Engineer: The target is a type II toxin-antitoxin system PemK/MazF family toxin from Pseudomonadota: MKRGDFVTITMQGDFGKPRPALVIQANHFSESATVTVLPVTSTLVAAPLLRIKLQPEMENGLQKPSQVMIDKIMTVKREKVGPTFGRLDANVLVEVERCLALFLGIAK

The starting antibody Fv, numbered sequentially along each of its heavy (HC) and light (LC) chains, is: VH: QVQLVQSGAEVKKPGSSVKVSCKASGGSLSSYYFHWVRQAPGQGLEWIGRIFPKNDIINYNQKFKGRATITADKSTSTAYMELSSLRSEDTAVYYCARSDKDYIQLLSYWGQGTLVTVSS VL: QIQLTQSPSSLSASVGDRVTITCSASSSYEQLYWYQQKPGKAPKAWIYYIDKLESGVPSRFSGSGSGTDYTLTISSLQPEDFATYYCQQGNYITLTFGGGTKVEIK

Backbone model:
Amino acid sequence: MKRGDFVTITMQGDFGKPRPALVIQANHFSESATVTVLPVTSTLVAAPLLRIKLQPEMENGLQKPSQVMIDKIMTVKREKVGPTFGRLDANVLVEVERCLALFLGIAK
Amino acid sequence: QVQLVQSGAEVKKPGSSVKVSCKASGGSLSSYYFHWVRQAPGQGLEWIGRIFPKNDIINYNQKFKGRATITADKSTSTAYMELSSLRSEDTAVYYCARSDKDYIQLLSYWGQGTLVTVSS
Amino acid sequence: QIQLTQSPSSLSASVGDRVTITCSASSSYEQLYWYQQKPGKAPKAWIYYIDKLESGVPSRFSGSGSGTDYTLTISSLQPEDFATYYCQQGNYITLTFGGGTKVEIK
């Protein structure tokens, strides 16, 4: 898996529906025991800078209109991460990175 | 028009491997999902896995993980599925299929099928 | 992983009968597809995205459903409708077919 990949994550137990997430840790840390991701939701809200809108595309593997959740960054154990099912367009990944930097207070 | 042409029928011994090919013509291989689906005699359809060749993204049915290997060669517009450690219950027709342009889970184009017979 | 339960597994009906096939999903993914397969042939996409007919599919076919429960209906069965019908659904990483319904003409 690589930065910019869409993966599934599972929460508590095996009966949960797989949820999509965007890998955002740098590829240098690919051997880490944990994976840092931004959750992806199909519950769409109007929240500029905190939600990046995505449409379903062959390359991203999304099934319906979705949003990357900038303010919901999370780190999960690698064993909770399912296989890669898609990849974010490089230009949109730059937008995600900019919004994340603004949210974390490191961009000016 | 998109056409998917598969390799010919094979007879295999238990414990061996088989590699089935699927050549796409009339369209690009790299920008679509290609699926492998099998059907044992008198039985239903069983999804094996899929590949998105542009990014080499591969997903497997958990049942076949560790035995099935799905690959693609973009230069020849050919997808492959290899199944190892064959058993008699692997006797089936193996289909390749390409996803729809707009509905990525819809299998719009199908190959003619490849019969693989596993017998002692 | 998605589980699809298709019912009945087979049925026998007369020309002109109304036929209904059901497909129940273990989870709601809000998309479901139907395929028709005749003996010795590859499956054909038949109904897509729950209720949309593929090109060339007769209007006597319809699809409906929501959540986890879906149906394929043939309003007036014709001899050429003899086939096996499969529902199909997927999530982000897997794809699953129902067990199939074989439709036989009496």
């Amino acid at each position: 898996m690589k930065r910019g990949d869409f993966v599934t994550i599972t929460m508590q137990g095996d009966f949960g529906k797989p949820r999509p997430a965007l890998v955002i840790q740098a590829n240098h840390f690919s051997e880490s025991a944990t994976v840092t991701v931004l959750p992806v939701t199909s519950t769409l809200v109007a929240a500029p800078l905190l939600r990046i809108k995505l449409q379903p595309e062959m390359e991203n593997g999304l099934q319906k209109p979705s949003q990357v959740m900038i303010d919901k960054i999370m780190t999960v154990k690698r064993e909770k991460v399912g296989p890669t099912f898609g990849r974010l367009d490089a230009n949109v990944l730059v937008e995600v990175e900019r919004c994340l930097a603004l949210f974390l207070g490191i961009a000016k | 028009q998109v056409q998917l042409v598969q390799s010919g029928a094979e007879v295999k011994k238990p414990g061996s491997s088989v590699k089935v090919s699927c050549k796409a013509s009339g369209g690009s291989l790299s920008s679509y999902y290609f699926h492998w689906v099998r059907q044992a005699p008198g039985q239903g359809l069983e999804w094996i896995g899929r590949i998105f060749p542009k990014n080499d993204i591969i997903n497997y049915n958990q049942k076949f993980k560790g035995r099935a290997t799905i690959t693609a060669d973009k230069s020849t517009s050919t997808a492959y599925m290899e199944l190892s450690s064959l058993r008699s219950e692997d006797t089936a027709v193996y289909y390749c299929a390409r996803s729809d342009k707009d509905y990525i889970q819809l299998l719009s184009y199908w190959g003619q099928g490849t019969l693989v017979t596993v017998s002692s | 992983q998605i589980q699809l339960t298709q019912s009945p597994s087979s049925l026998s009906a007369s020309v002109g009968d109304r036929v209904t096939i059901t497909c129940s999903a273990s989870s709601s993914y809000e998309q479901l597809y139907w395929y028709q397969q005749k003996p010795g042939k590859a499956p054909k996409a038949w109904i897509y995205y729950i209720d949309k007919l593929e090109s060339g599919v007769p209007s006597r076919f319809s699809g409906s459903g929501s959540g986890t429960d879906y149906t394929l209906t043939i309003s007036s069965l014709q001899p050429e409708d003899f086939a096996t019908y499969y529902c199909q659904q997927g999530n982000y990483i897997t794809l699953t077919f129902g067990g199939g319904t074989k439709v036989e003409i009496k």

Analyst: All structures and binding outcomes here are computed predictions, not experimental measurements.

Engineer: Does LC Y29->I make this a better binder?

Analyst: No, it is predicted to be a far worse one. LC Y29 rests against target K17, whereas isoleucine finds no steady contact, and neighbouring LC S28 loses its backbone hydrogen bond to that lysine. The broad ring probably supports the lysine's long side chain in a way a shorter, branched residue cannot. The tyrosine stays.

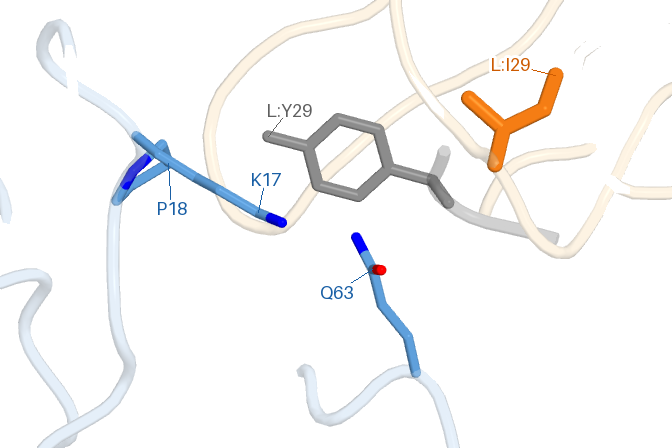
LC Y29->I near target K17, P18 and Q63, with the old side chain gray, the new one orange and target residues blue. Dashes in these pictures mark polar contacts in a single prediction; the text goes by what most predictions agree on, which may be fewer bonds.

Engineer: Is HC Y33->W expected to be affinity-enhancing or affinity-reducing?

Analyst: It is expected to be enhancing. Tryptophan still lies against target M58 and hydrogen-bonds to its backbone, but trades tyrosine's bond to the target F85 backbone for packing against F85. Nearby, packing against target E59 passes from HC N55 to HC K54. The larger ring plausibly spans the two hydrophobic residues better. This mutant becomes the parent sequence.

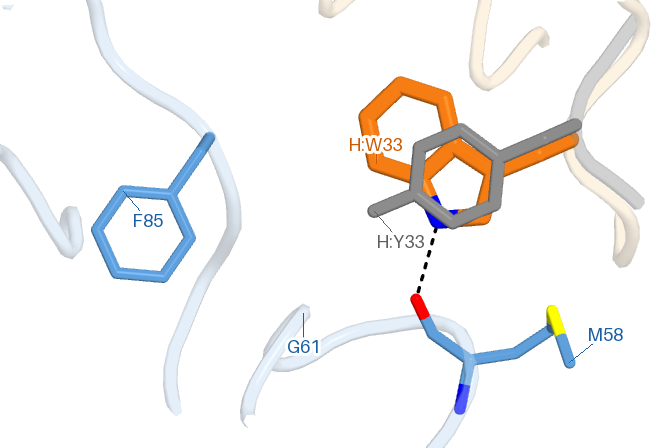
HC Y33->W with target M58, G61 and F85.

Engineer: True or false: HC I57->H + HC K101->F + HC Q105->H would boost affinity.

Analyst: False; predicted affinity falls sharply. In the parent sequence, HC I57 covers target T84, F85 and G86, HC K101 grazes target M58, and HC Q105 leans on target Q63. The mutant cannot be placed reliably on the target, so its contacts offer no explanation, and it is dropped.

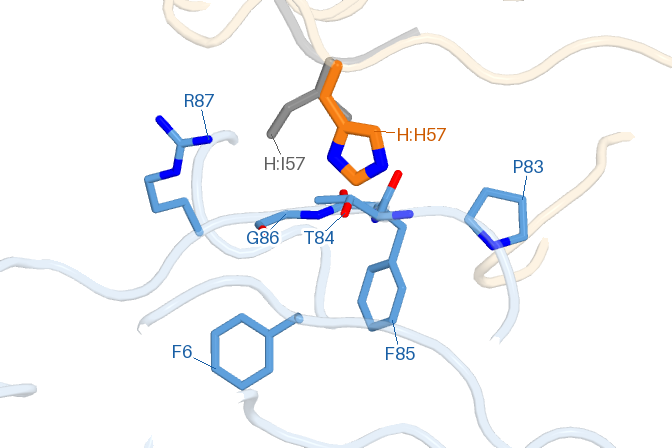
HC I57->H laid onto the parent's pose, near target F6 and P83 through R87.

Engineer: Should I expect HC I57->E + HC S99->L + LC N91->Y to boost binding?

Analyst: No, expect a steep decline. Beforehand, HC S99 brushes target M58 and the LC N91 backbone bonds to target Q63; afterwards, there is no trustworthy binding arrangement. A charge where HC I57 meets target T84 through G86 could be costly, but any of the three replacements may be responsible. None is kept.

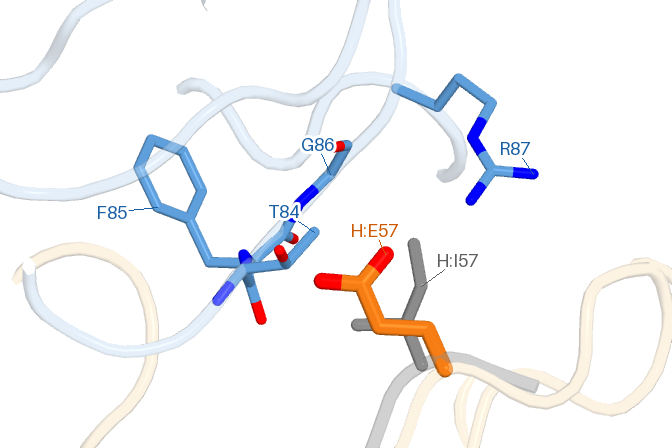
HC I57->E laid onto the parent's pose, near target T84 through R87.

Engineer: Good or bad for binding: LC G90->S?

Analyst: Neither, by prediction. Glycine hardly reaches target Q63, while serine hydrogen-bonds to it through both backbone and side chain. However, LC N91 loses its own bond to that glutamine, so the gain and loss may cancel. The parent sequence keeps glycine.

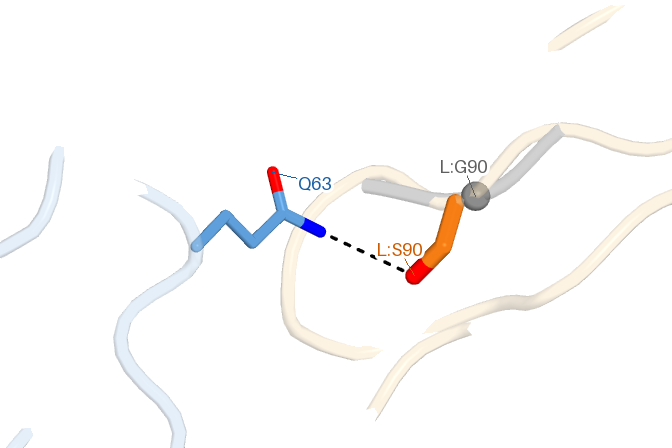
LC G90->S with target Q63.

Engineer: Does HC F52->I + HC I104->L + LC I93->V make a better binder?

Analyst: No, a worse one is predicted. HC I52 holds on to target M58 but loses the ring's contact with target E59, and the HC N55 bond to that glutamate goes too. HC I104 sits against target M58 and G61, whereas leucine here only skims target E57, M58 and L62. LC V93 still meets target P83 and F85. A looser fit around target M58 and E59 is a likely cause, though no replacement is isolated. The parent sequence stands.

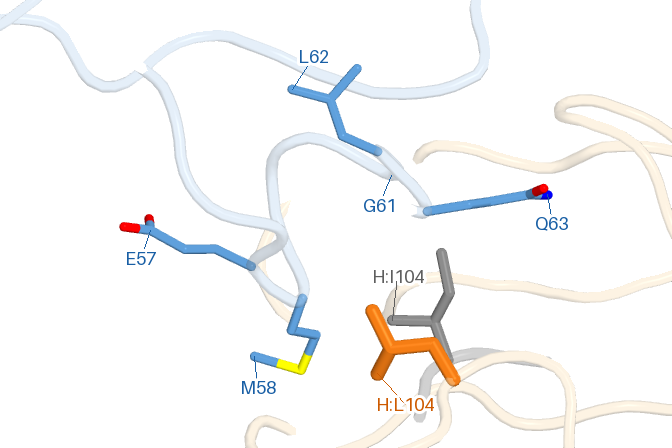
HC I104->L with target E57, M58, G61, L62 and Q63.

Engineer: Is HC N55->H expected to enhance or reduce affinity?

Analyst: It is expected to do neither. Histidine preserves asparagine's hydrogen bond to target E59 and its contact with target R87, and adds some packing against the glutamate. Both polar side chains appear to do the same job, and asparagine stays.

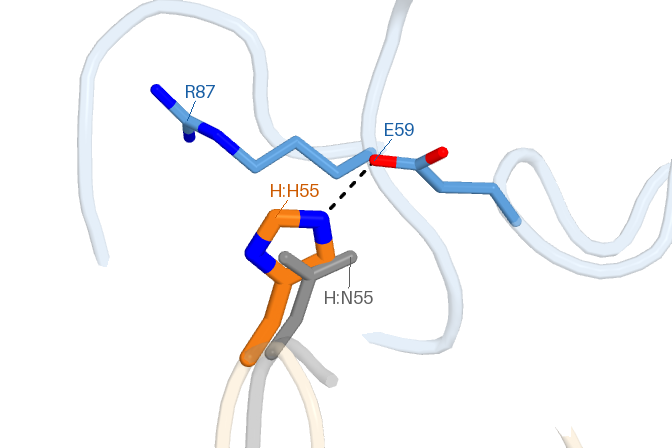
HC N55->H with target E59 and R87.

Engineer: True or false: HC K54->Y + HC I57->T + LC G90->L would raise affinity.

Analyst: False; computed affinity drops a long way. No dependable pose emerges, so only the old contacts give clues. Tyrosine cannot reproduce the HC K54 salt bridge to target E59, threonine offers target T84 through G86 less nonpolar surface than HC I57, and leucine might crowd the spot where LC G90 approaches target Q63. These possibilities cannot be separated, and the mutant is discarded.

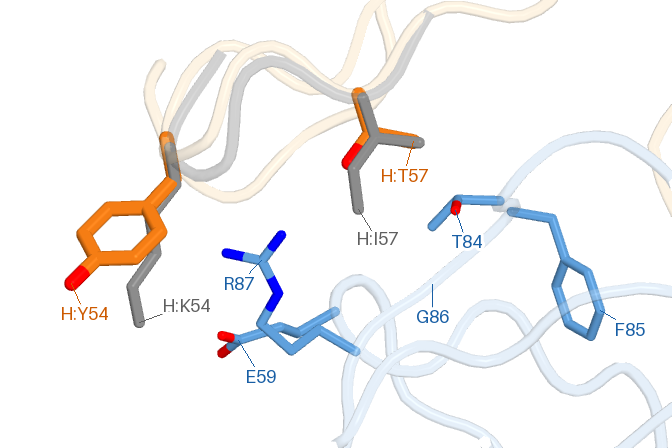
HC I57->T + HC K54->Y laid onto the parent's pose, near target E59 and T84 through R87.

Engineer: Should I expect stronger binding from HC N55->K + LC S28->Q + LC I93->A?

Analyst: No, expect about the same. HC K55 swaps a hydrogen bond to target E59 for a salt bridge and adds a backbone bond to target R87. LC Q28 keeps the backbone bond to target K17, but LC A93 largely lets go of target P83 and F85.

Elsewhere, LC E30 gains a salt bridge to target K64, LC Y92 exchanges target L62 for T8, HC K54 loses its packing against target E59, and LC N91 loses its bond to target Q63. These shifts seem to balance, and the parent sequence is unchanged.

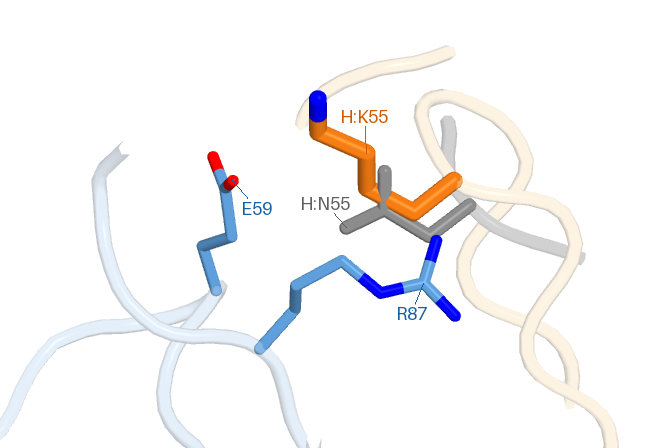
HC N55->K with target E59 and R87.

Engineer: Good or bad for binding: HC D102->K + LC E30->D + LC I93->T?

Analyst: Good, the predictions say. LC E30 only grazes target K64 in the parent sequence, whereas the shorter aspartate forms a salt bridge. LC T93, branched like isoleucine, maintains contact with target P83 and F85, and HC Q105 gains a hydrogen bond to target Q63. HC position 102 has no stable contact before or after. The new polar interactions may explain the gain, but no single replacement can take the credit. All three enter the parent sequence.

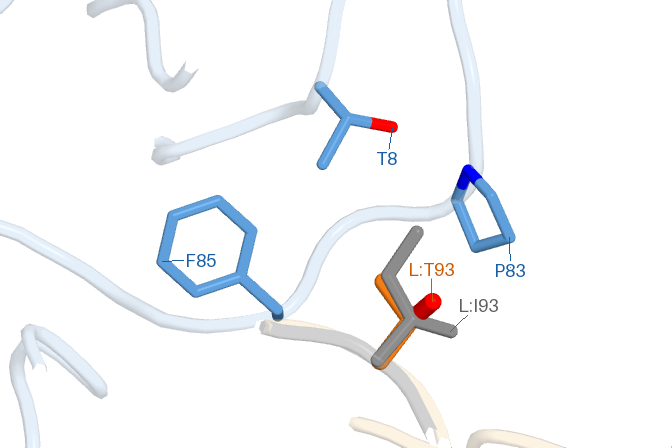
LC I93->T with target T8, P83 and F85.

Engineer: Does HC S31->D + HC D100->S + LC Y92->L improve the binder?

Analyst: No, its modelled binding is hardly different. Both HC positions remain at the fringe of target M58. LC L92 retains tyrosine's contacts with target T8, P20, Q63 and F85, losing only L62. That suggests the patch needs nonpolar bulk more than an aromatic ring. None of these is carried forward.

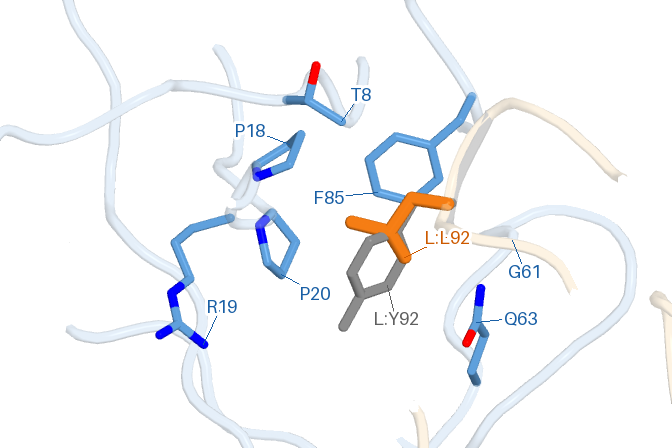
LC Y92->L with target residues including T8, P20, Q63 and F85.

Engineer: Is HC I104->L alone expected to be affinity-enhancing or affinity-reducing?

Analyst: Neither is expected. Leucine nestles against target M58 and G61 just as isoleucine does. This hints that the earlier decline involving HC L104 depends on the accompanying replacements, although the parent sequence now differs too. Isoleucine remains.

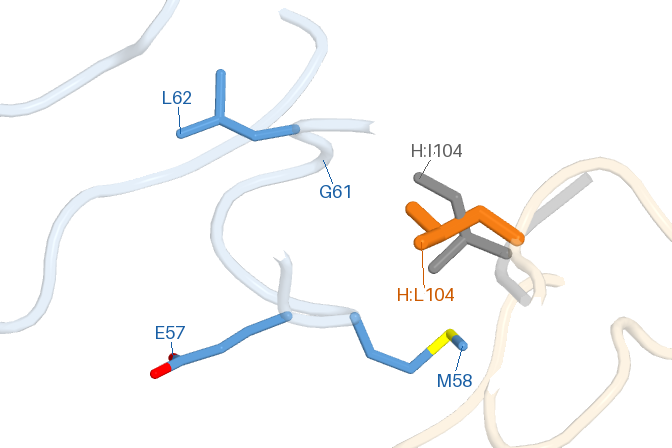
HC I104->L with target E57, M58, G61 and L62.

Engineer: True or false: HC N55->Y + HC Q105->L + LC Q31->Y would boost affinity.

Analyst: False; predicted affinity stays about level. HC Y55 still bonds to target E59 and touches target R87. HC L105 replaces a hydrogen bond to target Q63 with packing, and LC Y31 gives up the bond to that residue's backbone. Extra packing by HC Y55 against target E59 and by LC D30 against target K64 may compensate. The parent sequence stays as it is.

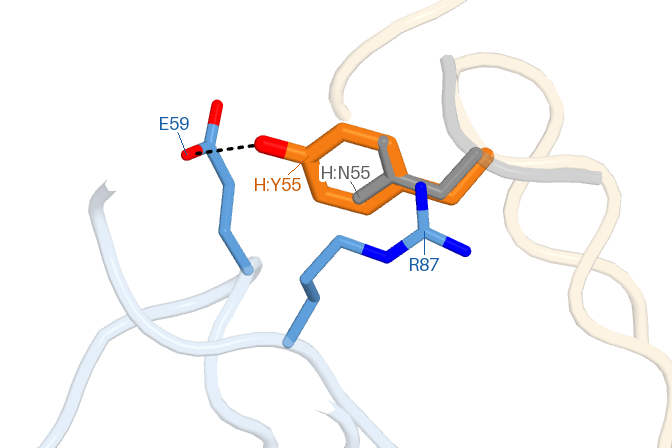
HC N55->Y with target E59 and R87.

Engineer: Should I expect HC K101->E + HC Q105->G + LC N91->D to boost binding?

Analyst: Yes, a boost is predicted, though the contacts do not readily explain it. HC E101 skims target M58 as lysine does, LC D91 retains the backbone bond to target Q63, and HC G105 loses its hold on that glutamine. HC I104 now reaches target Q63, while LC Y92 comes away from target L62 and Q63. Added negative charge or a freer HC loop might help, but that is conjecture. This mutant becomes the parent sequence.

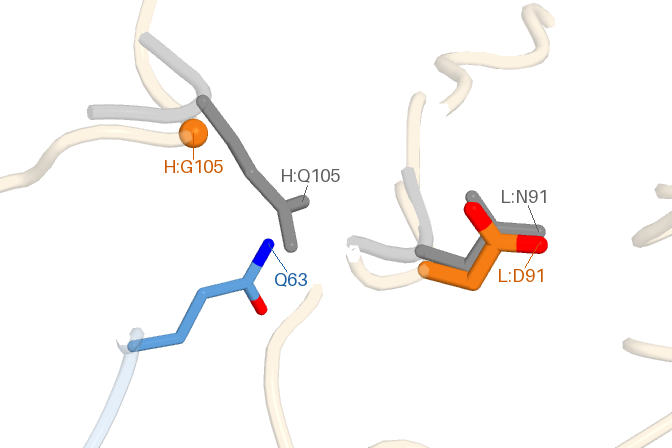
LC N91->D + HC Q105->G with target Q63.

Engineer: Good or bad for binding: HC W33->Y + HC F34->Y + LC Y29->I?

Analyst: Very bad, by prediction. HC Y33 keeps its hold on target M58 but not F85, and HC position 34 makes no steady contact either way. LC I29 again loses target K17, along with the LC S28 bond to it. HC Y32 also leaves target M58, while LC D30 and LC Y92 add packing against target K64 and L62, respectively. The earlier single replacements suggest that both HC Y33 and LC I29 contribute to the decline. The mutant is not kept.

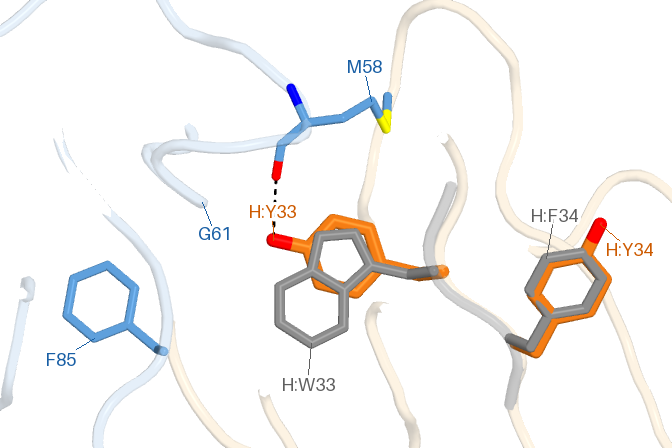
HC W33->Y + HC F34->Y with target M58, G61 and F85.

Engineer: Which design is best overall?

Analyst: The one carrying HC Y33->W + HC K101->E + HC D102->K + HC Q105->G + LC E30->D + LC N91->D + LC I93->T. It is predicted to bind far better than the start, with a confidently modelled interface: VH: QVQLVQSGAEVKKPGSSVKVSCKASGGSLSSYWFHWVRQAPGQGLEWIGRIFPKNDIINYNQKFKGRATITADKSTSTAYMELSSLRSEDTAVYYCARSDEKYIGLLSYWGQGTLVTVSS VL: QIQLTQSPSSLSASVGDRVTITCSASSSYDQLYWYQQKPGKAPKAWIYYIDKLESGVPSRFSGSGSGTDYTLTISSLQPEDFATYYCQQGDYTTLTFGGGTKVEIK

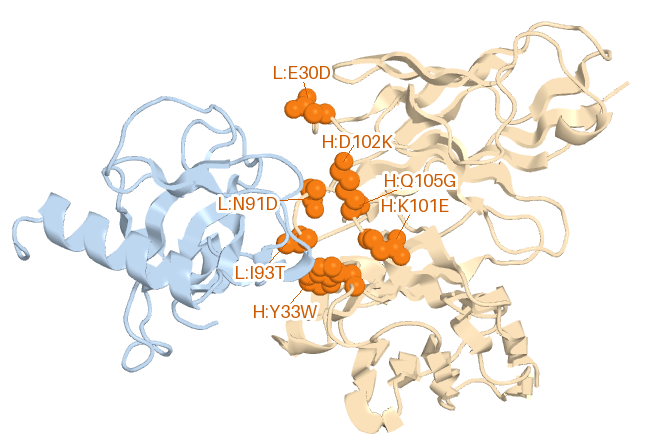
The whole final complex, with the target pale blue, the binder pale orange and side chains that differ from the start as orange spheres.

Engineer: What does this target want from a binder?

Analyst: The predictions favor hydrophobic cover for target M58 and F85. Tryptophan at HC 33 reaches both, supported by HC Y32, HC F52, HC I57 and isoleucine or leucine at HC 104. Tyrosine or leucine at LC 92 covers target P20 and F85, and a branched residue such as threonine at LC 93 meets target P83 and F85. Target K17 favors tyrosine at LC 29.

Around these, the favored design pairs HC K54 with target E59 and LC D30 with target K64 in salt bridges. Hydrogen bonds link HC N59 to target T84, and LC Q31 and LC D91 to target Q63. HC 55 accepts several side chains able to bond with target E59. HC E101, HC K102 and HC G105 have support only as parts of combinations.

The clearest thing to avoid is isoleucine at LC 29. Polar replacements of HC I57 and a smaller residue at HC 52 also look risky, though they appear only alongside other changes. Extra hydrogen bonds to target Q63 do not by themselves ensure better predicted binding.